# Designing a nanobody against a Chloroflexota c-type cytochrome

The target was a c-type cytochrome from a Chloroflexota bacterium.

Target sequence: MLSATAKWGFALILVLLLTGCADWSEFSRRVENPYPGDVAVVARGNTLYVAQGCAVCHGEKGAGNGPEAARLPVPPPDFTNRERMITRSDPDLFWAIVRGRERGQMPAYAEKLSENEIWDLVNYLRSLYQ

Starting nanobody, numbered sequentially like the target: QVQLQESGGGTVQPGGSLKLSCSAAPEIKDGLVETGWFRQAPGQEREFVAGIIIWFEKVYYADSVKGRFTISRDNAMNAVYLQMNSVKAEDTAVYYCAAGAPPASHSVKQIRYYWGQGTQVTVSS

Predicted complex (target, then binder):
């Protein structure tokens, strides 16, 4: 015999959805890439990509095929896929590196890298599908 | 357990000023990446007001408050402030403090987001 308990569950789900979606995304969109596509910036980004161990998950060439990729709950993105990469904004890439990604178990780099170094990485990632 | 606490809300006349404060609990004091203020008017979605990216000290404002509001931080007091000047009727809302910080454990550093309970600001003559 189903009772009124189902109606209370629906209301609780709605409340949680509203509180969980509070909008850091508008704040995130306000950063700007200071040197998009700059060759020297791309070269520094490559160095950081290697030094920070990004290839362990993302692969040596950014294809999402690093040795740890199969252990992750969500596959790392393939930075060589132009069609996927052009749908991501520079701020989206920047904040993914700053904050990390919970679902992909990507750590936050805010404490390890400077703002300019994170932009160097973003520009390097963009070069991988060119 | 309260991790962010807002204060300073109240009633203010149009054109007036008000200063909001947000204090953070000790477990999010170190490693704070970003902090800011959001607001929610009755019947509206919660919207961004102002924010700070802590470790390179950049501030951002919603277009509706630029030039009128100033966000600032005091490391010694572990506090974030919103100075509201030249307030308008449309600034009436519940104001929420928010912060992003990794968990204290540091074994895997993914940002968690923390929210205050909100403080009411009412702009009326």
């Amino acid at each position: 015999m189903l009772s009124a308990t189902a109606k209370w569950g629906f209301a609780l789900i709605l409340v949680l959805l509203l509180t969980g979606c509070a909008d850091w995304s508008e704040f995130s969109r306000r950063v700007e890439n200071p040197y998009p596509g700059d060759v020297a910036v791309v070269a520094r980004g490559n160095t950081l990509y290697v030094a920070q161990g990004c290839a362990v998950c993302h692969g040596e060439k950014g294809a999402g095929n690093g040795p740890e990729a199969a252990r992750l709950p969500v596959p790392p993105p393939d930075f060589t896929n132009r069609e996927r990469m052009i749908t991501r904004s520079d701020p989206d890439l920047f904040w993914a590196i700053v904050r990390g990604r919970e679902r992909g178990q990507m750590p936050a780099y805010a404490e390890k890298l400077s703002e300019n170094e994170i932009w160097d990485l973003v520009n390097y990632l963009r070069s991988l599908y060119q | 357990q309260v991790q962010l606490q807002e204060s300073g809300g109240g009633t203010v006349q149009p054109g007036g000023s008000l200063k909001l404060s947000c204090s953070a609990a000790p477990e999010i004091k170190d490693g704070l990446v970003e902090t800011g203020w959001f607001r929610q008017a009755p019947g509206q979605e919660r919207e961004f007001v102002a924010g700070i990216i802590i470790w390179f000290e950049k501030v951002y404002y919603a277009d509706s408050v630029k030039g009128r509001f100033t966000i600032s931080r005091d490391n010694a007091m572990n506090a974030v402030y919103l100075q509201m000047n030249s307030v308008k009727a449309e600034d009436t809302a519940v104001y929420y403090c928010a912060a992003g910080a990794p968990p204290a454990s540091h074994s895997v550093k993914q940002i968690r987001y923390y929210w205050g309970q909100g403080t009411q600001v009412t702009v009326s003559s």

All structures and changes in binding described here were predicted by computer, and none was measured in the laboratory.

## The binder's CDR loops

The first mutant, Y60F in CDR2, scored about level with the parent, meaning the best design so far. The starting nanobody could not be placed reliably on the target, whereas the mutant's F60 lay against target F27 and R30. A phenyl ring suits such neighbors, but the contact brought no clear advantage, and the change was dropped.

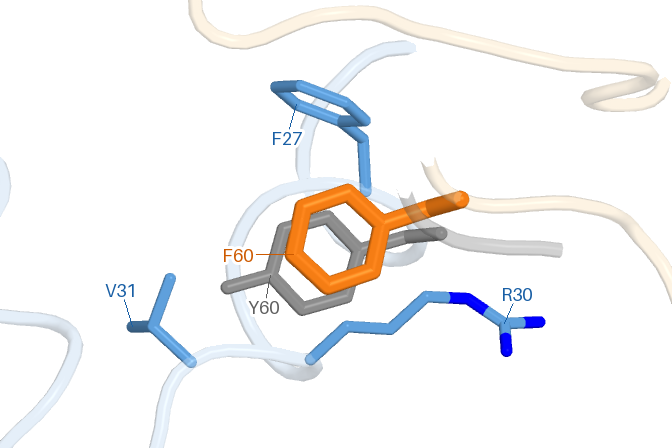
Y60F beside target F27, R30 and V31, with the old side chain in gray, the new one in orange and target residues in blue. Dashes in these pictures mark polar contacts in a single prediction; the text follows the consensus of the predictions, so the two can differ.

E34S in CDR1 was disfavored by the calculation. It replaced a long acidic side chain with a short neutral one, but neither model had a dependable binding mode, so no particular contact could be blamed.

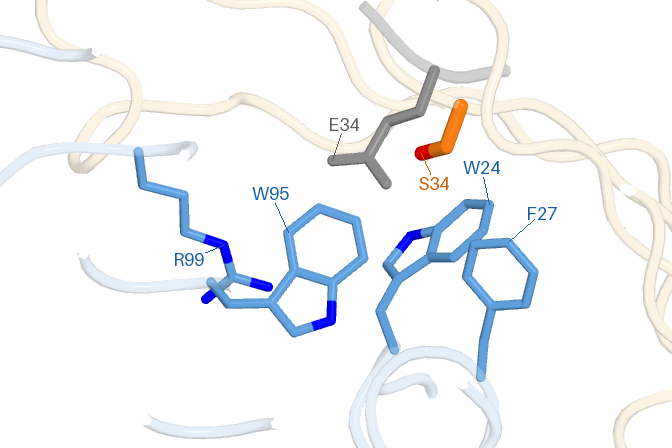
E34S with target W24, F27, W95 and R99.

The calculation also went against K58R in CDR2 combined with A98M in CDR3. One change kept a positive charge and the other added nonpolar bulk. With docking still uncertain, their effects could not be separated.

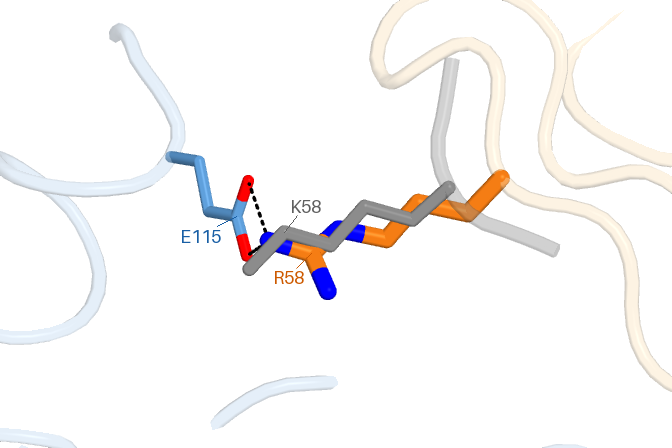
K58R near target E115.

A98Y made little difference to the prediction. The large aromatic ring did not settle the binder onto the target, and the parent kept its alanine.

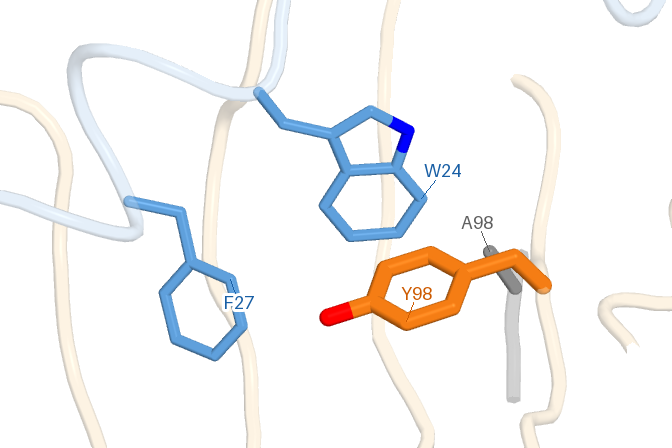
A98Y with target W24 and F27.

For V33M in CDR1, the result was likewise neutral. A longer, more flexible nonpolar side chain left the binding mode unresolved.

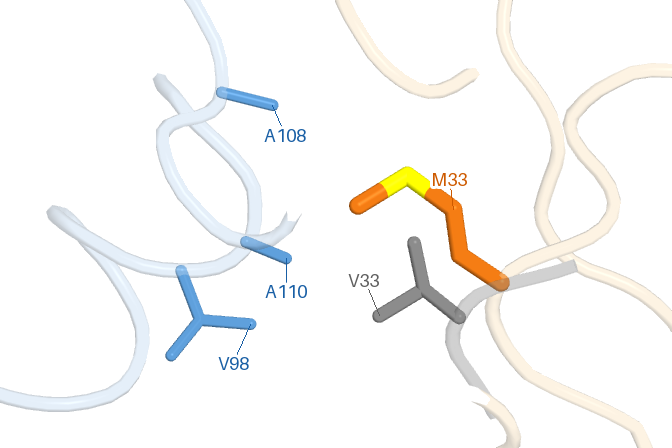
V33M near target V98, A108 and A110.

The triple CDR2 mutant G51L, I53L, Y60V was disfavored. It added bulk at a glycine, moved a branch point and removed a ring, but yielded no trustworthy contacts to show which mattered. The starting sequence remained the parent.

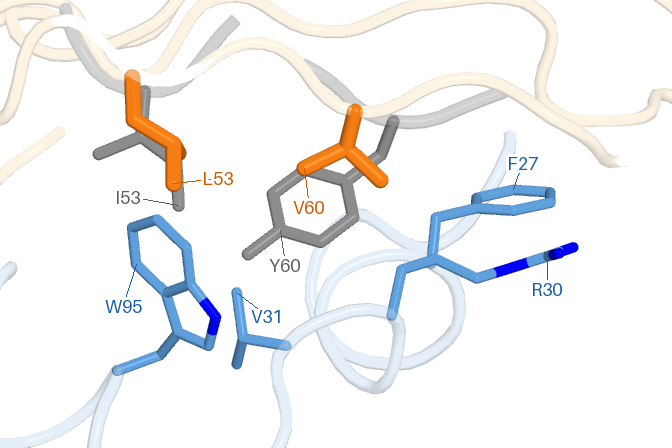
I53L and Y60V with target F27, R30, V31 and W95.

## Around target W24 and R99

Y113F in CDR3 was favored by the calculation and became the new parent. The binder now adopted a defined position, with F113 resting against target W24 and R99. A phenyl ring can meet both an indole and the flat face of an arginine. Since only a hydroxyl had been removed, that polar group may have been awkward to bury here.

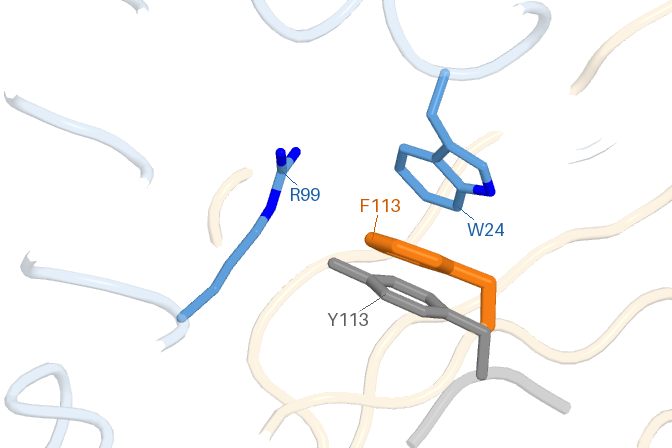
Y113F between target W24 and R99.

The calculation strongly disfavored E34A. In the parent, binder E34 lay against target W24, F27 and W95 and formed a salt bridge with R99. Alanine had neither the reach nor the charge to do this, and the predicted binding mode dissolved. The earlier serine had probably fallen short for the same reasons.

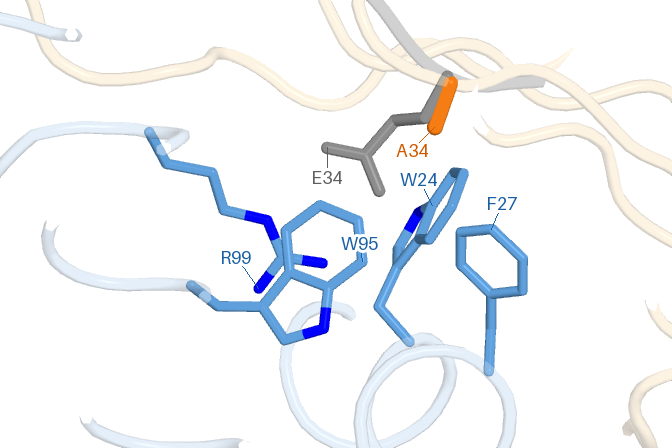
E34A laid onto the parent's pose, with target W24, F27, W95 and R99.

## The edges and center of the contact surface

S107F in CDR3 was neither favored nor disfavored, and was not kept. Neither serine nor phenylalanine touched the target consistently. Elsewhere, binder Q110 gained contact with target G100 and binder R112 formed a salt bridge with target E102, without a net benefit.

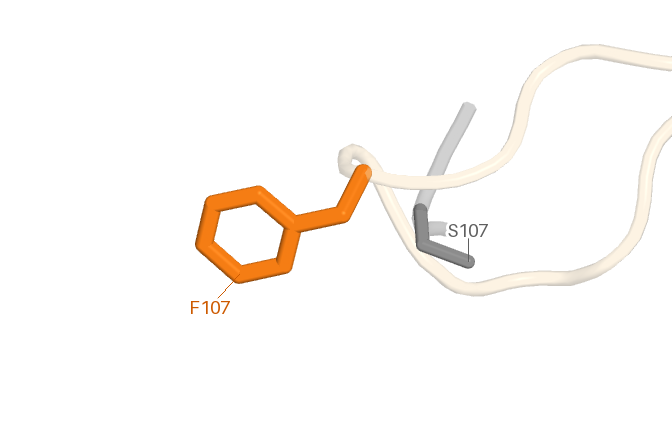
S107F, with no target residue close enough to be drawn.

W55D in CDR2 was heavily disfavored. The parent's tryptophan had covered target A110 and E111 and made a hydrogen bond to the A110 backbone, while the mutant could no longer be docked reliably. Aspartate offered no broad surface, could not normally donate a hydrogen bond, and brought negative charge toward target E111. Any of these could have contributed.

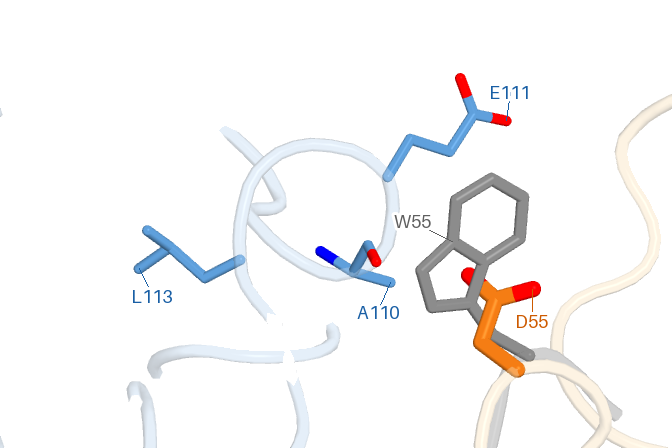
W55D laid onto the parent's pose, with target A110, E111 and L113.

With E34M, the prediction again fell far below the parent's, and the defined binding mode was lost. Methionine is about as long as glutamate and might have reached target W24, F27 and W95, but it could not form the salt bridge with R99. Serine, alanine and methionine all lacked the carboxylate, which suggested that charge was the essential feature.

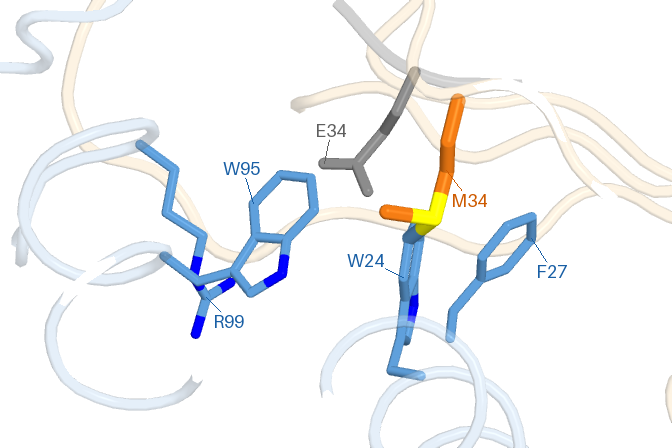
E34M with target W24, F27, W95 and R99.

The calculation favored T35N in CDR1, and it was carried forward. Both side chains only grazed target W24. Binder K58 even lost its close packing against target E115, although their salt bridge remained. The contacts did not explain the gain.

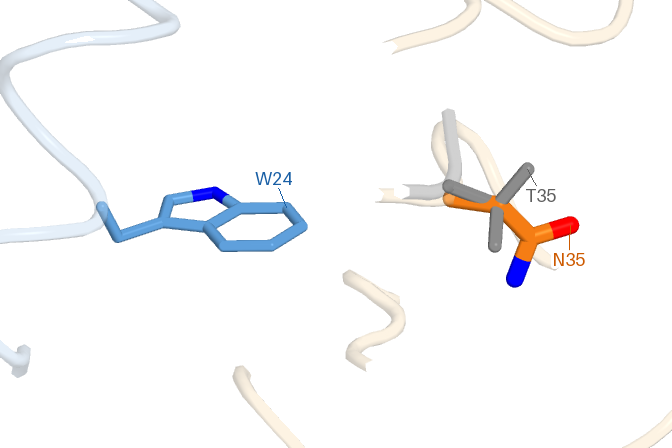
T35N beside target W24.

Combining F56I and K58T in CDR2 with A104L in CDR3 was strongly disfavored, and left the binder's position uncertain. Binder F56 had nestled among target F94, V98, S114 and E115, and K58 had paired with E115, while A104 had made no lasting contact. Losing the ring or the positive charge seemed the likeliest cause, but none of the changes was tested alone.

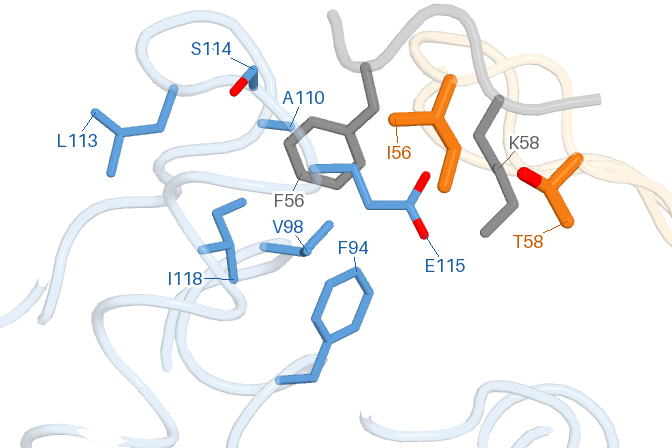
F56I and K58T with target residues including F94, V98, S114 and E115.

## CDR3 and the target loop after R99

H106R together with S107F in CDR3 was disfavored by a wide margin. Neither original residue had engaged the target consistently, yet the mutant had no dependable binding mode. Because S107F alone had been neutral in an earlier parent, suspicion fell on the arginine or on the combination. The contacts did not reveal a mechanism.

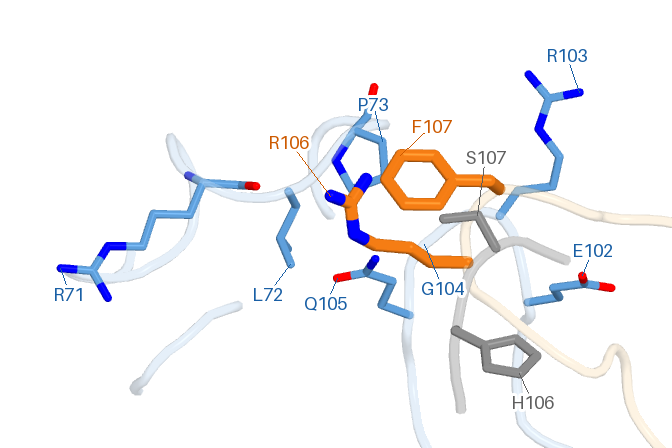
H106R and S107F laid onto the parent's pose, near target R71, P73, E102 and R103.

The CDR3 pair P102L and V108S was favored, and both changes entered the parent. Binder P102 had brushed target R99 and A108, L102 brushed only A108, and binder position 108 stayed clear of the target. The new contacts arose elsewhere: binder I53 met target F27, K109 met target P107, and Q110 met target G100. Replacing a proline and a β-branched valine may have let the loop settle differently, though neither change could be credited separately.

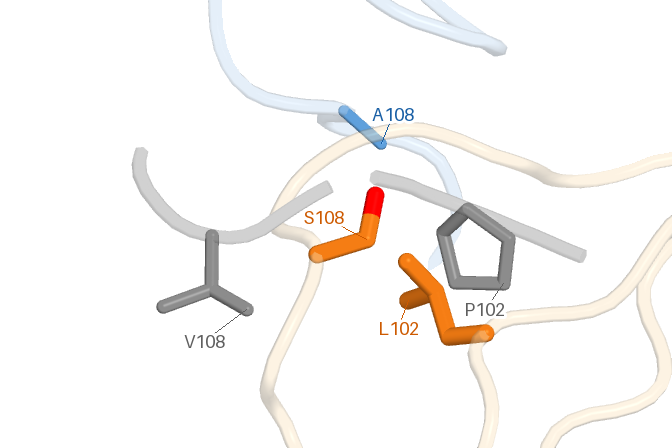
P102L and V108S near target A108, with the old binder laid onto the new pose.

K109G in CDR3 was disfavored by the calculation. The lysine had leaned on target P107 while its backbone hydrogen-bonded to that of target A108, but glycine only skimmed these residues. Binder Q110 exchanged its hydrogen bond to the target M106 backbone for one to the E102 backbone. Binder W55 gained a hydrogen bond to the target A110 backbone, and L102 drew closer to target A108. These gains apparently did not offset the lost contacts and the extra flexibility of glycine.

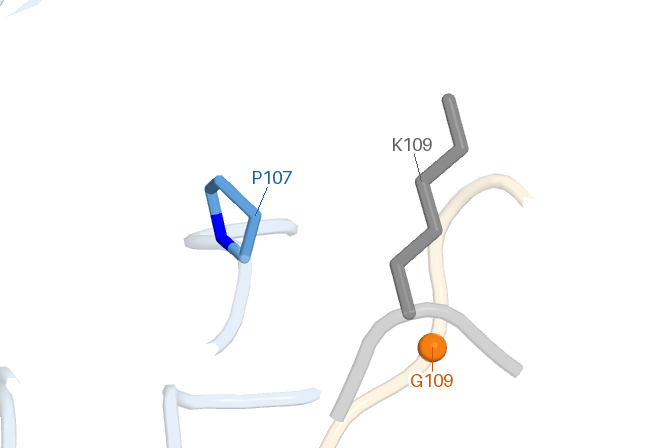
K109G beside target P107.

When K109G was joined by G100V, also in CDR3, the mutant was very strongly disfavored and could not be placed reliably. Binder G100 had lightly touched target W24, and K109 had held target P107 and A108. K109G alone had cost less in the same parent, so valine appeared to add to the damage, perhaps through crowding or by restricting the backbone.

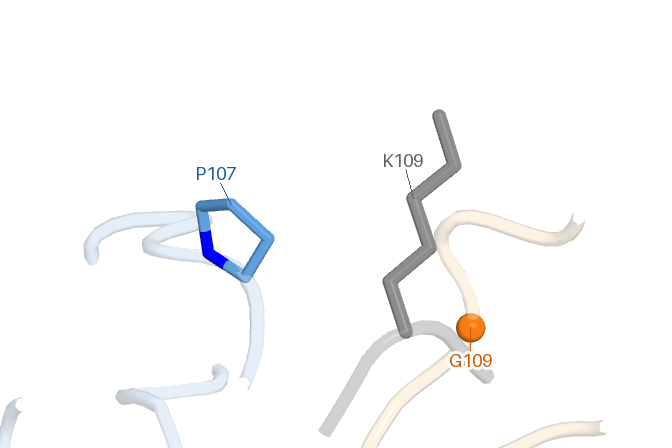
K109G laid onto the parent's pose, beside target P107.

## The aromatic patch at target W24 and F27

D30E and G36V in CDR1, with I52V in CDR2, were favored by the calculation, and all were kept. Binder G36 had scarcely reached target W24, whereas V36 sat against both W24 and F27. Binder position 30 gave up a faint contact with target E111, and position 52 still just grazed target F27. Elsewhere, binder I53 lost contact with target F27, and W115 with target D23. Filling space beside the aromatic rings was a plausible source of the gain, but valine 36 was not tested in isolation.

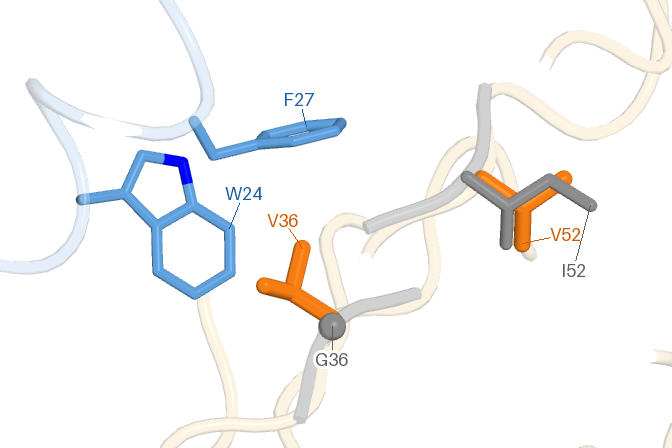
G36V and I52V with target W24 and F27.

## The assembled interface

This mutant was the best design overall, carrying D30E, T35N, G36V, I52V, P102L, V108S and Y113F. The calculation favored it greatly over the start, although its predicted interface was only moderately confident.

Final nanobody: QVQLQESGGGTVQPGGSLKLSCSAAPEIKEGLVENVWFRQAPGQEREFVAGVIIWFEKVYYADSVKGRFTISRDNAMNAVYLQMNSVKAEDTAVYYCAAGALPASHSSKQIRFYWGQGTQVTVSS

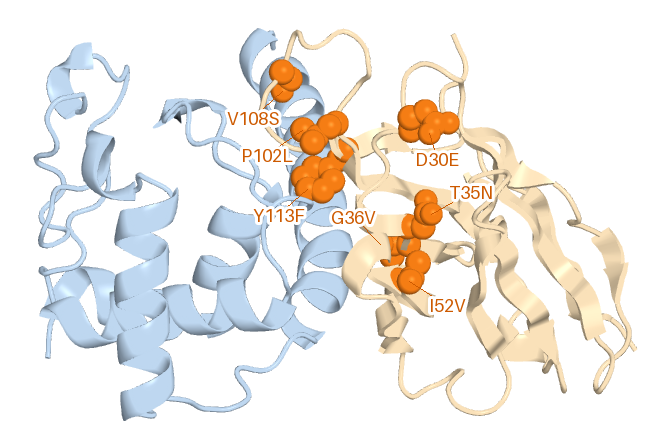
The final complex, with the target in pale blue, the binder in pale orange and the side chains that differ from the start as orange spheres.

At the center, the predictions favored nonpolar cover for the target's helical W24, F27 and W95, together with an acidic partner for R99. Binder E34 supplied that charge, and F113 was preferred to tyrosine beside W24 and R99. Binder V36, I53 and A98 and framework residues F38, F48 and W115 completed the cover. Nearby, binder R46 paired with target D23, and Y60 and the Y61 backbone met target R30.

On one flank, the favored designs kept large aromatics in CDR2: W55 against target V98, A110 and E111, with a hydrogen bond to the L113 backbone, and F56 against F94, S114 and E115. Binder K58 gave target E115 a positive partner. Along the target stretch from R99 to A108, binder K109, Q110 and I111 combined side-chain contact with hydrogen bonds to the target backbone.

The predictions argued against neutral residues at binder position 34, aspartate at 55 and glycine at 109. Evidence against shrinking 56 and 58, or introducing valine at 100 or arginine at 106, was less direct because it came from combined changes. Extra bulk alone at 33, 98 or 107 brought no predicted benefit in the parents tested.